User: How can an antibody grip a site that combines an acidic N-terminal loop with a helix bearing leucine, arginine and tyrosine? The target is the divalent cation tolerance protein from Actinomycetota.

Target: MTEPNAEELACVEVVITAESADWLAGFTRSLVDDRLVACGHTITPLRAIYRWEGKVYDETQARVGLHTRASLVPQIVARADRDHADDVPCVIALPISDGHPAYLRWVYQETACPEA

Starting Fv: VH: EVQLVQSGAEVKKPGSSVKVSCKASGGNFRQSLISWVRQAPGQGLEWMGGIILLYEMTNYAQKFQGRVTITADESTSTAYMELSSLRSEDTAVYYCARLSIDLLDNSGVSWGQGTLVTVSS VL: NFMLTQPHSVSESPGKTVTISCTRSSGSIGRYSVYWYQQRPGSAPTTVIYRNSERPSGVPDRFSGSIDSSSNSASLTISGLKTEDEADYYCQSFANDNILYVFGGGTKLTVL

This is the structural model for those sequences.
Amino acid sequence: MTEPNAEELACVEVVITAESADWLAGFTRSLVDDRLVACGHTITPLRAIYRWEGKVYDETQARVGLHTRASLVPQIVARADRDHADDVPCVIALPISDGHPAYLRWVYQETACPEA
Amino acid sequence: EVQLVQSGAEVKKPGSSVKVSCKASGGNFRQSLISWVRQAPGQGLEWMGGIILLYEMTNYAQKFQGRVTITADESTSTAYMELSSLRSEDTAVYYCARLSIDLLDNSGVSWGQGTLVTVSS
Amino acid sequence: NFMLTQPHSVSESPGKTVTISCTRSSGSIGRYSVYWYQQRPGSAPTTVIYRNSERPSGVPDRFSGSIDSSSNSASLTISGLKTEDEADYYCQSFANDNILYVFGGGTKLTVL
Repeated sequence: MTEPNAEELACVEVVITAESADWLAGFTRSLVDDRLVACGHTITPLRAIYRWEGKVYDETQARVGLHTRASLVPQIVARADRDHADDVPCVIALPISDGHPAYLRWVYQETACPEA
Repeated sequence: EVQLVQSGAEVKKPGSSVKVSCKASGGNFRQSLISWVRQAPGQGLEWMGGIILLYEMTNYAQKFQGRVTITADESTSTAYMELSSLRSEDTAVYYCARLSIDLLDNSGVSWGQGTLVTVSS
Repeated sequence: NFMLTQPHSVSESPGKTVTISCTRSSGSIGRYSVYWYQQRPGSAPTTVIYRNSERPSGVPDRFSGSIDSSSNSASLTISGLKTEDEADYYCQSFANDNILYVFGGGTKLTVL
């Protein structure tokens, strides 16, 4: 069990996809309530084309972009492992290399600092 | 490879202020945490404060709260530390140090060469 | 806040191995990255270990860093000691909020 790395001050966008937009909205709300993310921006419909177990799928899903600190990504992955319907859920983190300073500061300030 | 070049030594009287500069070259200045660290003669390293440029966010050690101001000028890639109400105990070498907040940067912490500030009457 | 405690001095012979400890007084050592700095007299510090165990370019592989959760400490290990390794060594970690640096008191390494 790995604790978050405190000196990593970077913000990220965490991308999560799911079949149900309603589920994804509820999942997002729980993360915001727990200060694991500052916000989430859901896009639907999402056309998902992928190979799984030798078969190619073409289906509709939803995608959320979550803004948070890099240090909180492991906890978000753990939440998805418990609550997401997929065996291997799409949860990836994309570094935010630049942006509006007040927005990025808000993301940092609205998320939990990992507890000692 | 980020290089940090600091302004020259200064001699100051008690009660005055000093402003030390730290010019960065190489790397991405906006993706920096610039910290200021001092070292009194024969003593260890003491963190004074820092600035995260991308967030326009500063933090100060409680000991220096109210006496230290850290700023940066992105157009010149230069950070500044101003310490006011100087006392003889503030005689030290002042260092700037840079840490990247880019998760892909493997360079560690870069240090300036240091600036001696002597406070004497 | 917390403290990082280092031995005041250590000494060892050339060619041998030395370990410098850095014990965190509160909070988990493993939660926050540990950095190690070398400082020779009259010189600025230089980084020899970042993020617990990583070496910057140009630092020889005889320098290594490790974390021990059971003792709540970090260690800098220098093998194959050379006289040029004689210096002060500082560990550094972070307070709970990610940007407050805390330095250990420093360790004077003597190579006899």

Expert: It has to cover greasy side chains while giving partners to the polar groups it takes out of water. All structures and outcomes here are computed, not measured, and may be mistaken. Numbering runs sequentially along each chain, not by an antibody scheme. Binder residues are marked heavy or light, and each variant is compared with the parent, the best design so far.

User: What does heavy Y55->F + light R51->S + light F94->H do?

Expert: It is predicted to bind better and becomes the parent. Without a hydroxyl, heavy F55 loses the hydrogen bond to target L9's backbone but still lies against target L104, R105 and Y108. Both light substitutions give up contact with target E7. These losses don't explain the gain.

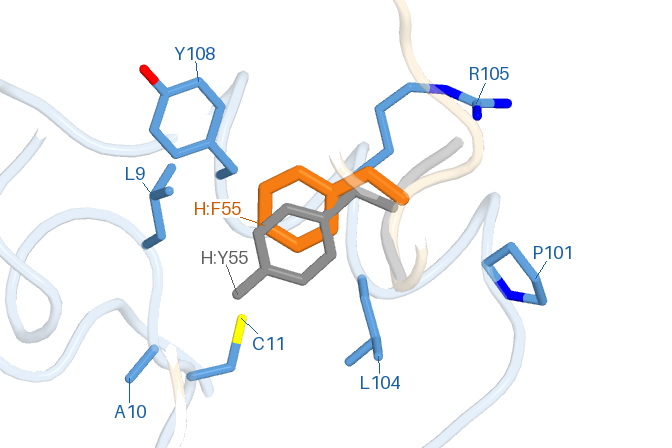
Heavy Y55->F near target L9, L104, R105 and Y108, with the old side chain gray, the new one orange and target residues blue. In every panel, a dashed line is a polar contact in that particular model; the text follows the consensus of the predictions, so the two can differ.

User: And heavy F55->S + heavy E56->D + light R31->F?

Expert: A large predicted loss, with no reliable placement of the binder. In the parent, heavy F55 and E56 cover the target helix, and light R31 meets target E115. Replacing the ring with a small polar serine is a plausible cause, though not isolated.

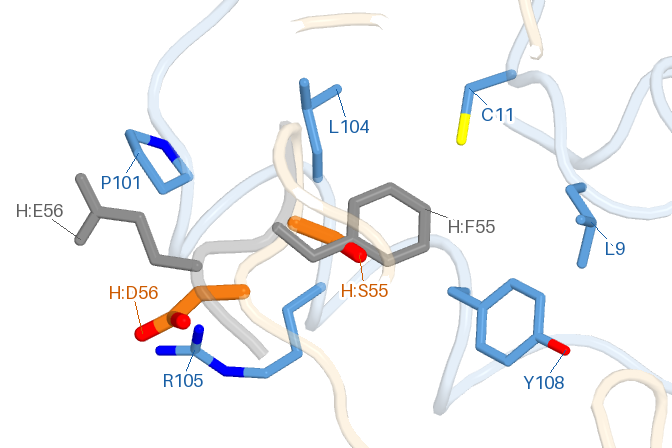
Heavy F55->S + heavy E56->D near target P101, L104, R105 and Y108.

User: What about heavy F55->Y + light Y32->F?

Expert: Predicted binding is about unchanged, so the parent stays. Heavy Y55 hydrogen-bonds to the backbone of target L9 and C11, while light F32 only grazes target E8. The new bonds may just repay the cost of taking a hydroxyl out of water.

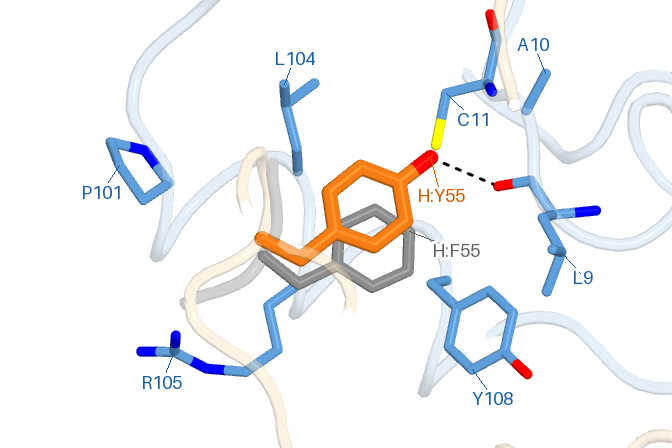
Heavy F55->Y beside target L9, C11 and Y108.

User: How does heavy E56->A + light S93->N + light H94->T fare?

Expert: The modelled interaction stays about as strong, and the parent is kept. Heavy A56 largely lets go of target P101 and R105. The binder shifts, and light S33 and S51 gain hydrogen bonds to target E3, perhaps compensating. Neither substituted light residue makes much contact.

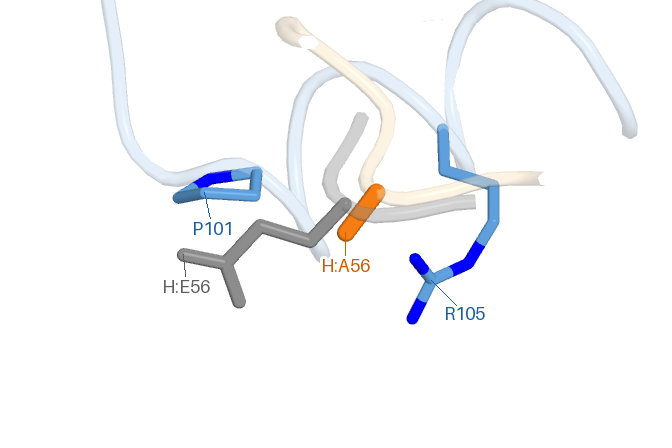
Heavy E56->A beside target P101 and R105.

User: Heavy S35->Y + light N96->M + light V102->S?

Expert: It is expected to bind much like the parent and is set aside. Light M96 rests against target E8, which the asparagine only brushes, and its backbone bonds to target Y108. The other two positions have no lasting target contact before or after.

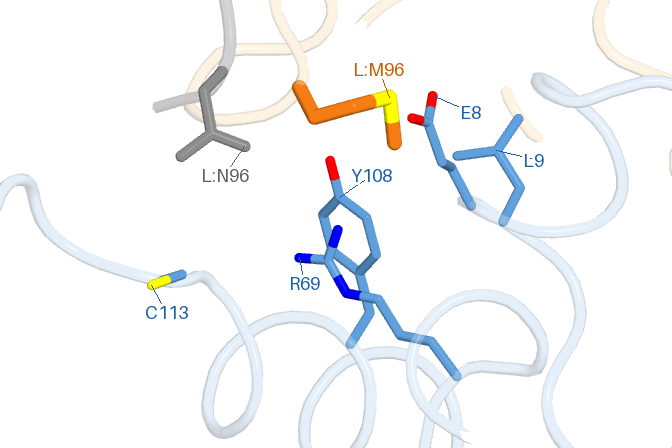
Light N96->M near target E8, Y108 and C113.

User: What happens with heavy R30->S + heavy F55->L?

Expert: This is expected to be a far weaker binder, with no dependable bound structure. Serine cannot keep heavy R30's salt bridge to target D98, and leucine lacks the flat face that heavy F55 offers the helix. Either loss could be responsible.

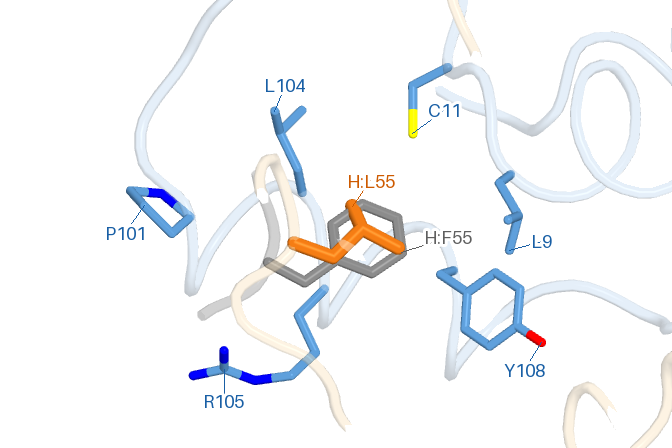
Heavy F55->L near target L9, L104, R105 and Y108.

User: And heavy L33->Y + light R31->M + light H94->Y?

Expert: No clear change is predicted, so the parent remains. Heavy Y33 covers target L9 as the leucine does, light position 31 trades target E115 for P114, and light Y94 adds a hydrogen bond to target N5. These positions seem tolerant.

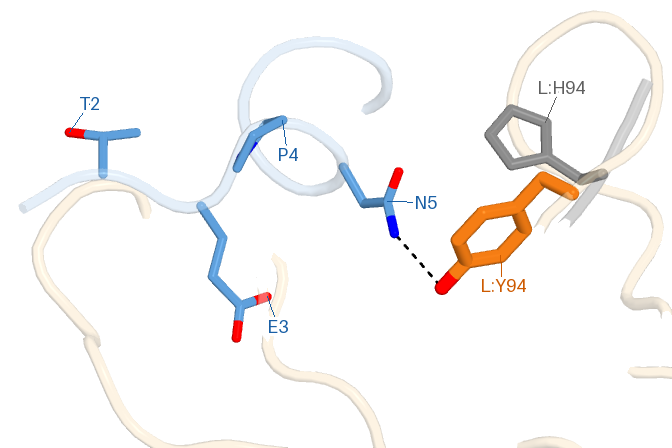
Light H94->Y beside target residues T2 to N5.

User: What about heavy F55->Y + heavy M57->L + light E54->N?

Expert: The modelled interaction gets much stronger, making this the parent. Heavy Y55 bonds to the backbone of target L9 and C11. Heavy L57 touches target Y108 as well as R105, which the methionine already meets. Light position 54, previously out of contact, now bonds to target E3's backbone; dropping a negative charge may ease the approach to this acidic loop.

The binder also shifts, bringing heavy L99 onto target A6 and light S33 into hydrogen bonding with target E8. No substitution can take sole credit, and the earlier variant restoring heavy Y55 shows no gain.

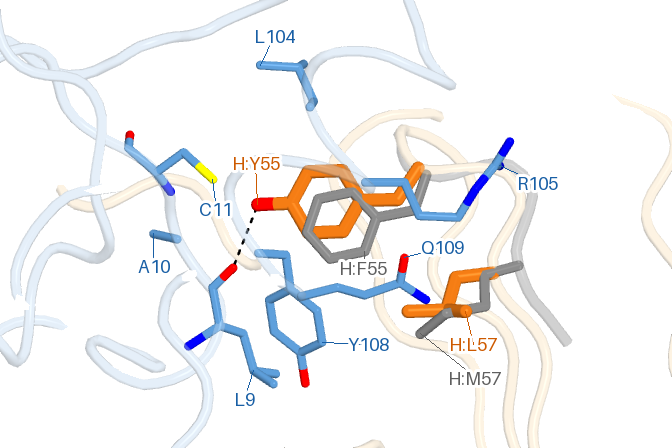
Heavy F55->Y + heavy M57->L near target L9, C11, R105 and Y108.

User: How does heavy G108->P + light S51->R compare?

Expert: It is predicted to bind worse. Light R51 gains a salt bridge to target E7 but loses the serine's bond to target P4's backbone. Heavy position 108 stops brushing target N5, and contacts elsewhere with target N5, A6 and P95 disappear. A bulky arginine or rigid proline may disturb the loop's fit.

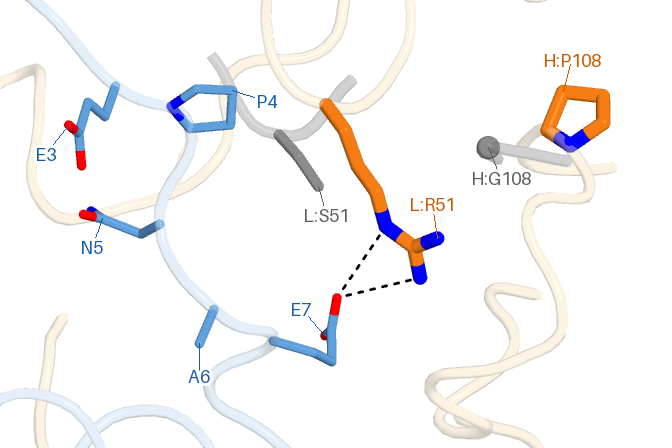
Light S51->R + heavy G108->P along target residues E3 to E7.

User: Heavy L54->I + heavy E56->L + light D97->F?

Expert: A predicted loss. Heavy I54 keeps target L104 but loses D98, while heavy L56 preserves the glutamate's contacts. Light F97 still lies against target A112 but cannot make the aspartate's hydrogen bond to target C113's backbone, which may contribute.

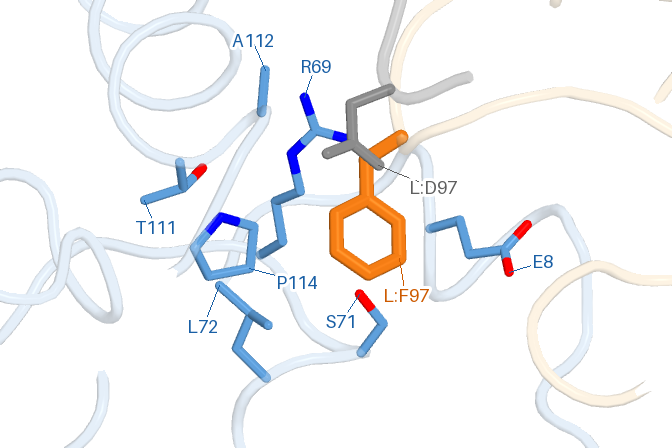
Light D97->F near target R69, A112 and P114.

User: What does heavy Y55->L + light D97->S + light N98->Y do?

Expert: It is predicted to bind far worse, and its contacts are too uncertain to read. It removes both heavy Y55's ring from the helix and light D97's carboxylate from beside target C113; light N98 only skims target Y108 in the parent. Again, a large loss accompanies a nonaromatic heavy position 55.

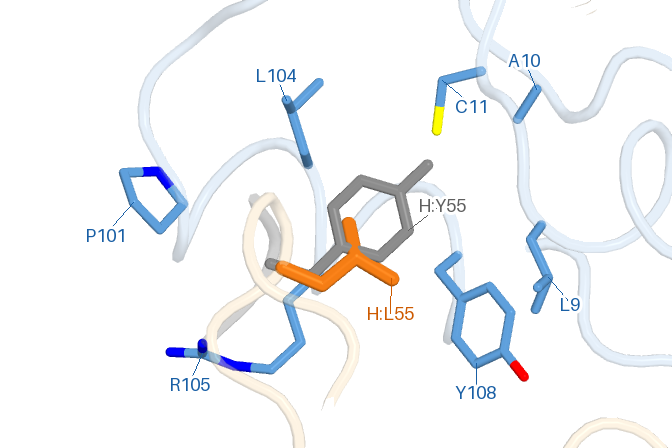
Heavy Y55->L near target L9, C11, L104 and Y108.

User: And heavy Q31->Y + heavy L99->N + light S53->K?

Expert: The modelled interaction gets much weaker. Heavy Y31 keeps the bond to target S97's backbone, and light position 53 stays marginal. Heavy N99 swaps nonpolar contact with target A6 for a hydrogen bond to N5. Light D97 also loses its bonds to target R69, Y108 and C113, suggesting that the disturbance spreads.

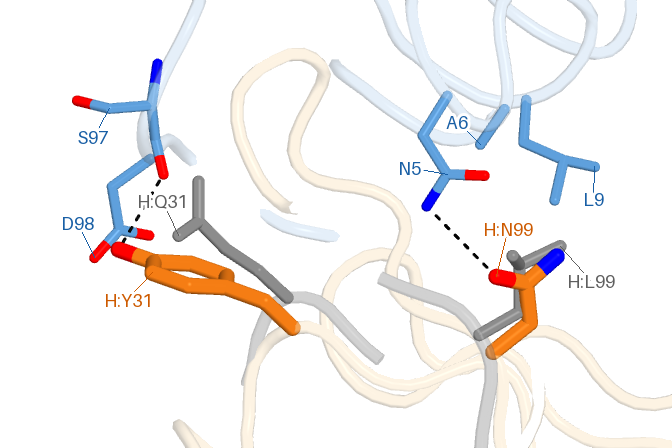
Heavy L99->N + heavy Q31->Y with target N5, A6 and S97.

User: How about heavy L54->M + light H94->K?

Expert: This is expected to be a stronger binder and becomes the parent. Flexible heavy M54 reaches target S97 while keeping D98 and L104. Where the histidine makes only glancing contact, light K94 lies along target E8 and hydrogen-bonds to Y108. The acidic neighbour may offset repulsion from nearby target R69. Either substitution could supply the gain.

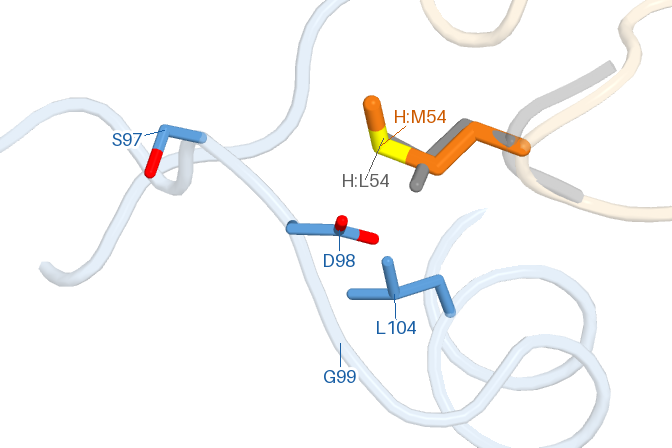
Heavy L54->M beside target S97, D98 and L104.

User: Heavy R30->Q + heavy L99->V + heavy L103->V?

Expert: The predicted loss is large. Neutral heavy Q30 forfeits the salt bridge to target D98. Shorter heavy V103 picks up target A6 but loses A10, A70 and the backbone bond to N5. Heavy position 99 makes little contact either way, so the other two are likelier causes.

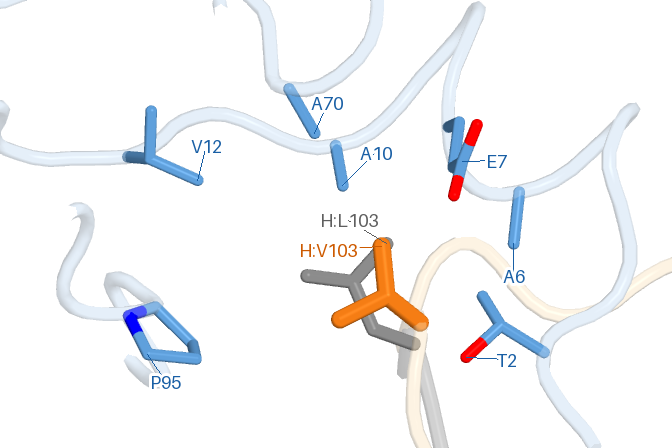
Heavy L103->V among target A6, E7, A10, A70 and P95.

User: What about heavy E56->N + light I99->L?

Expert: Modelled binding holds about level, and the parent stays. Heavy N56 leaves target P101 but keeps the backbone bond to R105, which needs no acidic side chain. Light L99 loosens contact with target Y108 at little apparent cost.

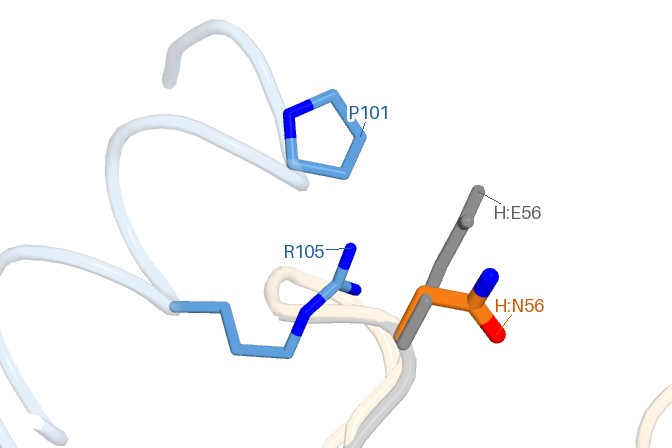
Heavy E56->N beside target P101 and R105.

User: Which design is best overall?

Expert: The one carrying heavy L54->M + heavy M57->L + light R51->S + light E54->N + light F94->K relative to the start. It is predicted to bind far better than the starting Fv.

Its sequence: VH: EVQLVQSGAEVKKPGSSVKVSCKASGGNFRQSLISWVRQAPGQGLEWMGGIILMYELTNYAQKFQGRVTITADESTSTAYMELSSLRSEDTAVYYCARLSIDLLDNSGVSWGQGTLVTVSS VL: NFMLTQPHSVSESPGKTVTISCTRSSGSIGRYSVYWYQQRPGSAPTTVIYSNSNRPSGVPDRFSGSIDSSSNSASLTISGLKTEDEADYYCQSKANDNILYVFGGGTKLTVL

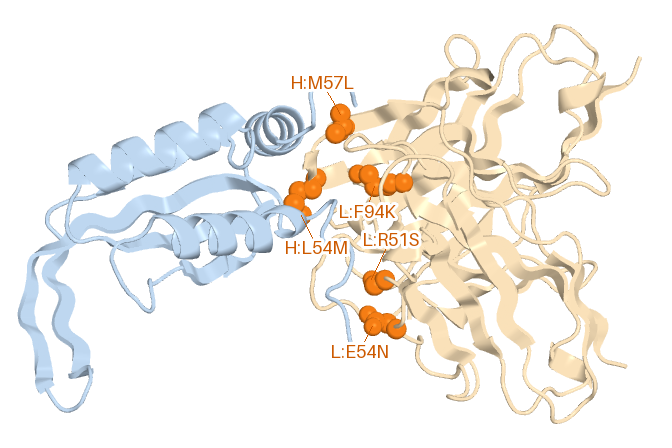
The final complex, with the target pale blue, the binder pale orange and side chains that differ from the start as orange spheres.

User: What does this target want from a binder?

Expert: At the target helix, the predictions favor an aromatic ring at heavy 55, flanked by nonpolar heavy M54 and L57, with positive heavy R30 pairing with target D98. Along the acidic loop, they favor small, neutral hydrogen-bonding residues at light 51 and 54, lysine at light 94, and leucine at heavy 103 reaching target A10 and A70. Light D97 holds the backbone near the target's C-terminus, while heavy 56 appears more forgiving.

They disfavor serine or leucine at heavy 55, an uncharged heavy 30, a polar heavy 99, a shortened heavy 103 and replacing light D97. Because the substitutions come in groups, each preference is an inference, and an added hydrogen bond or salt bridge does not guarantee a predicted gain.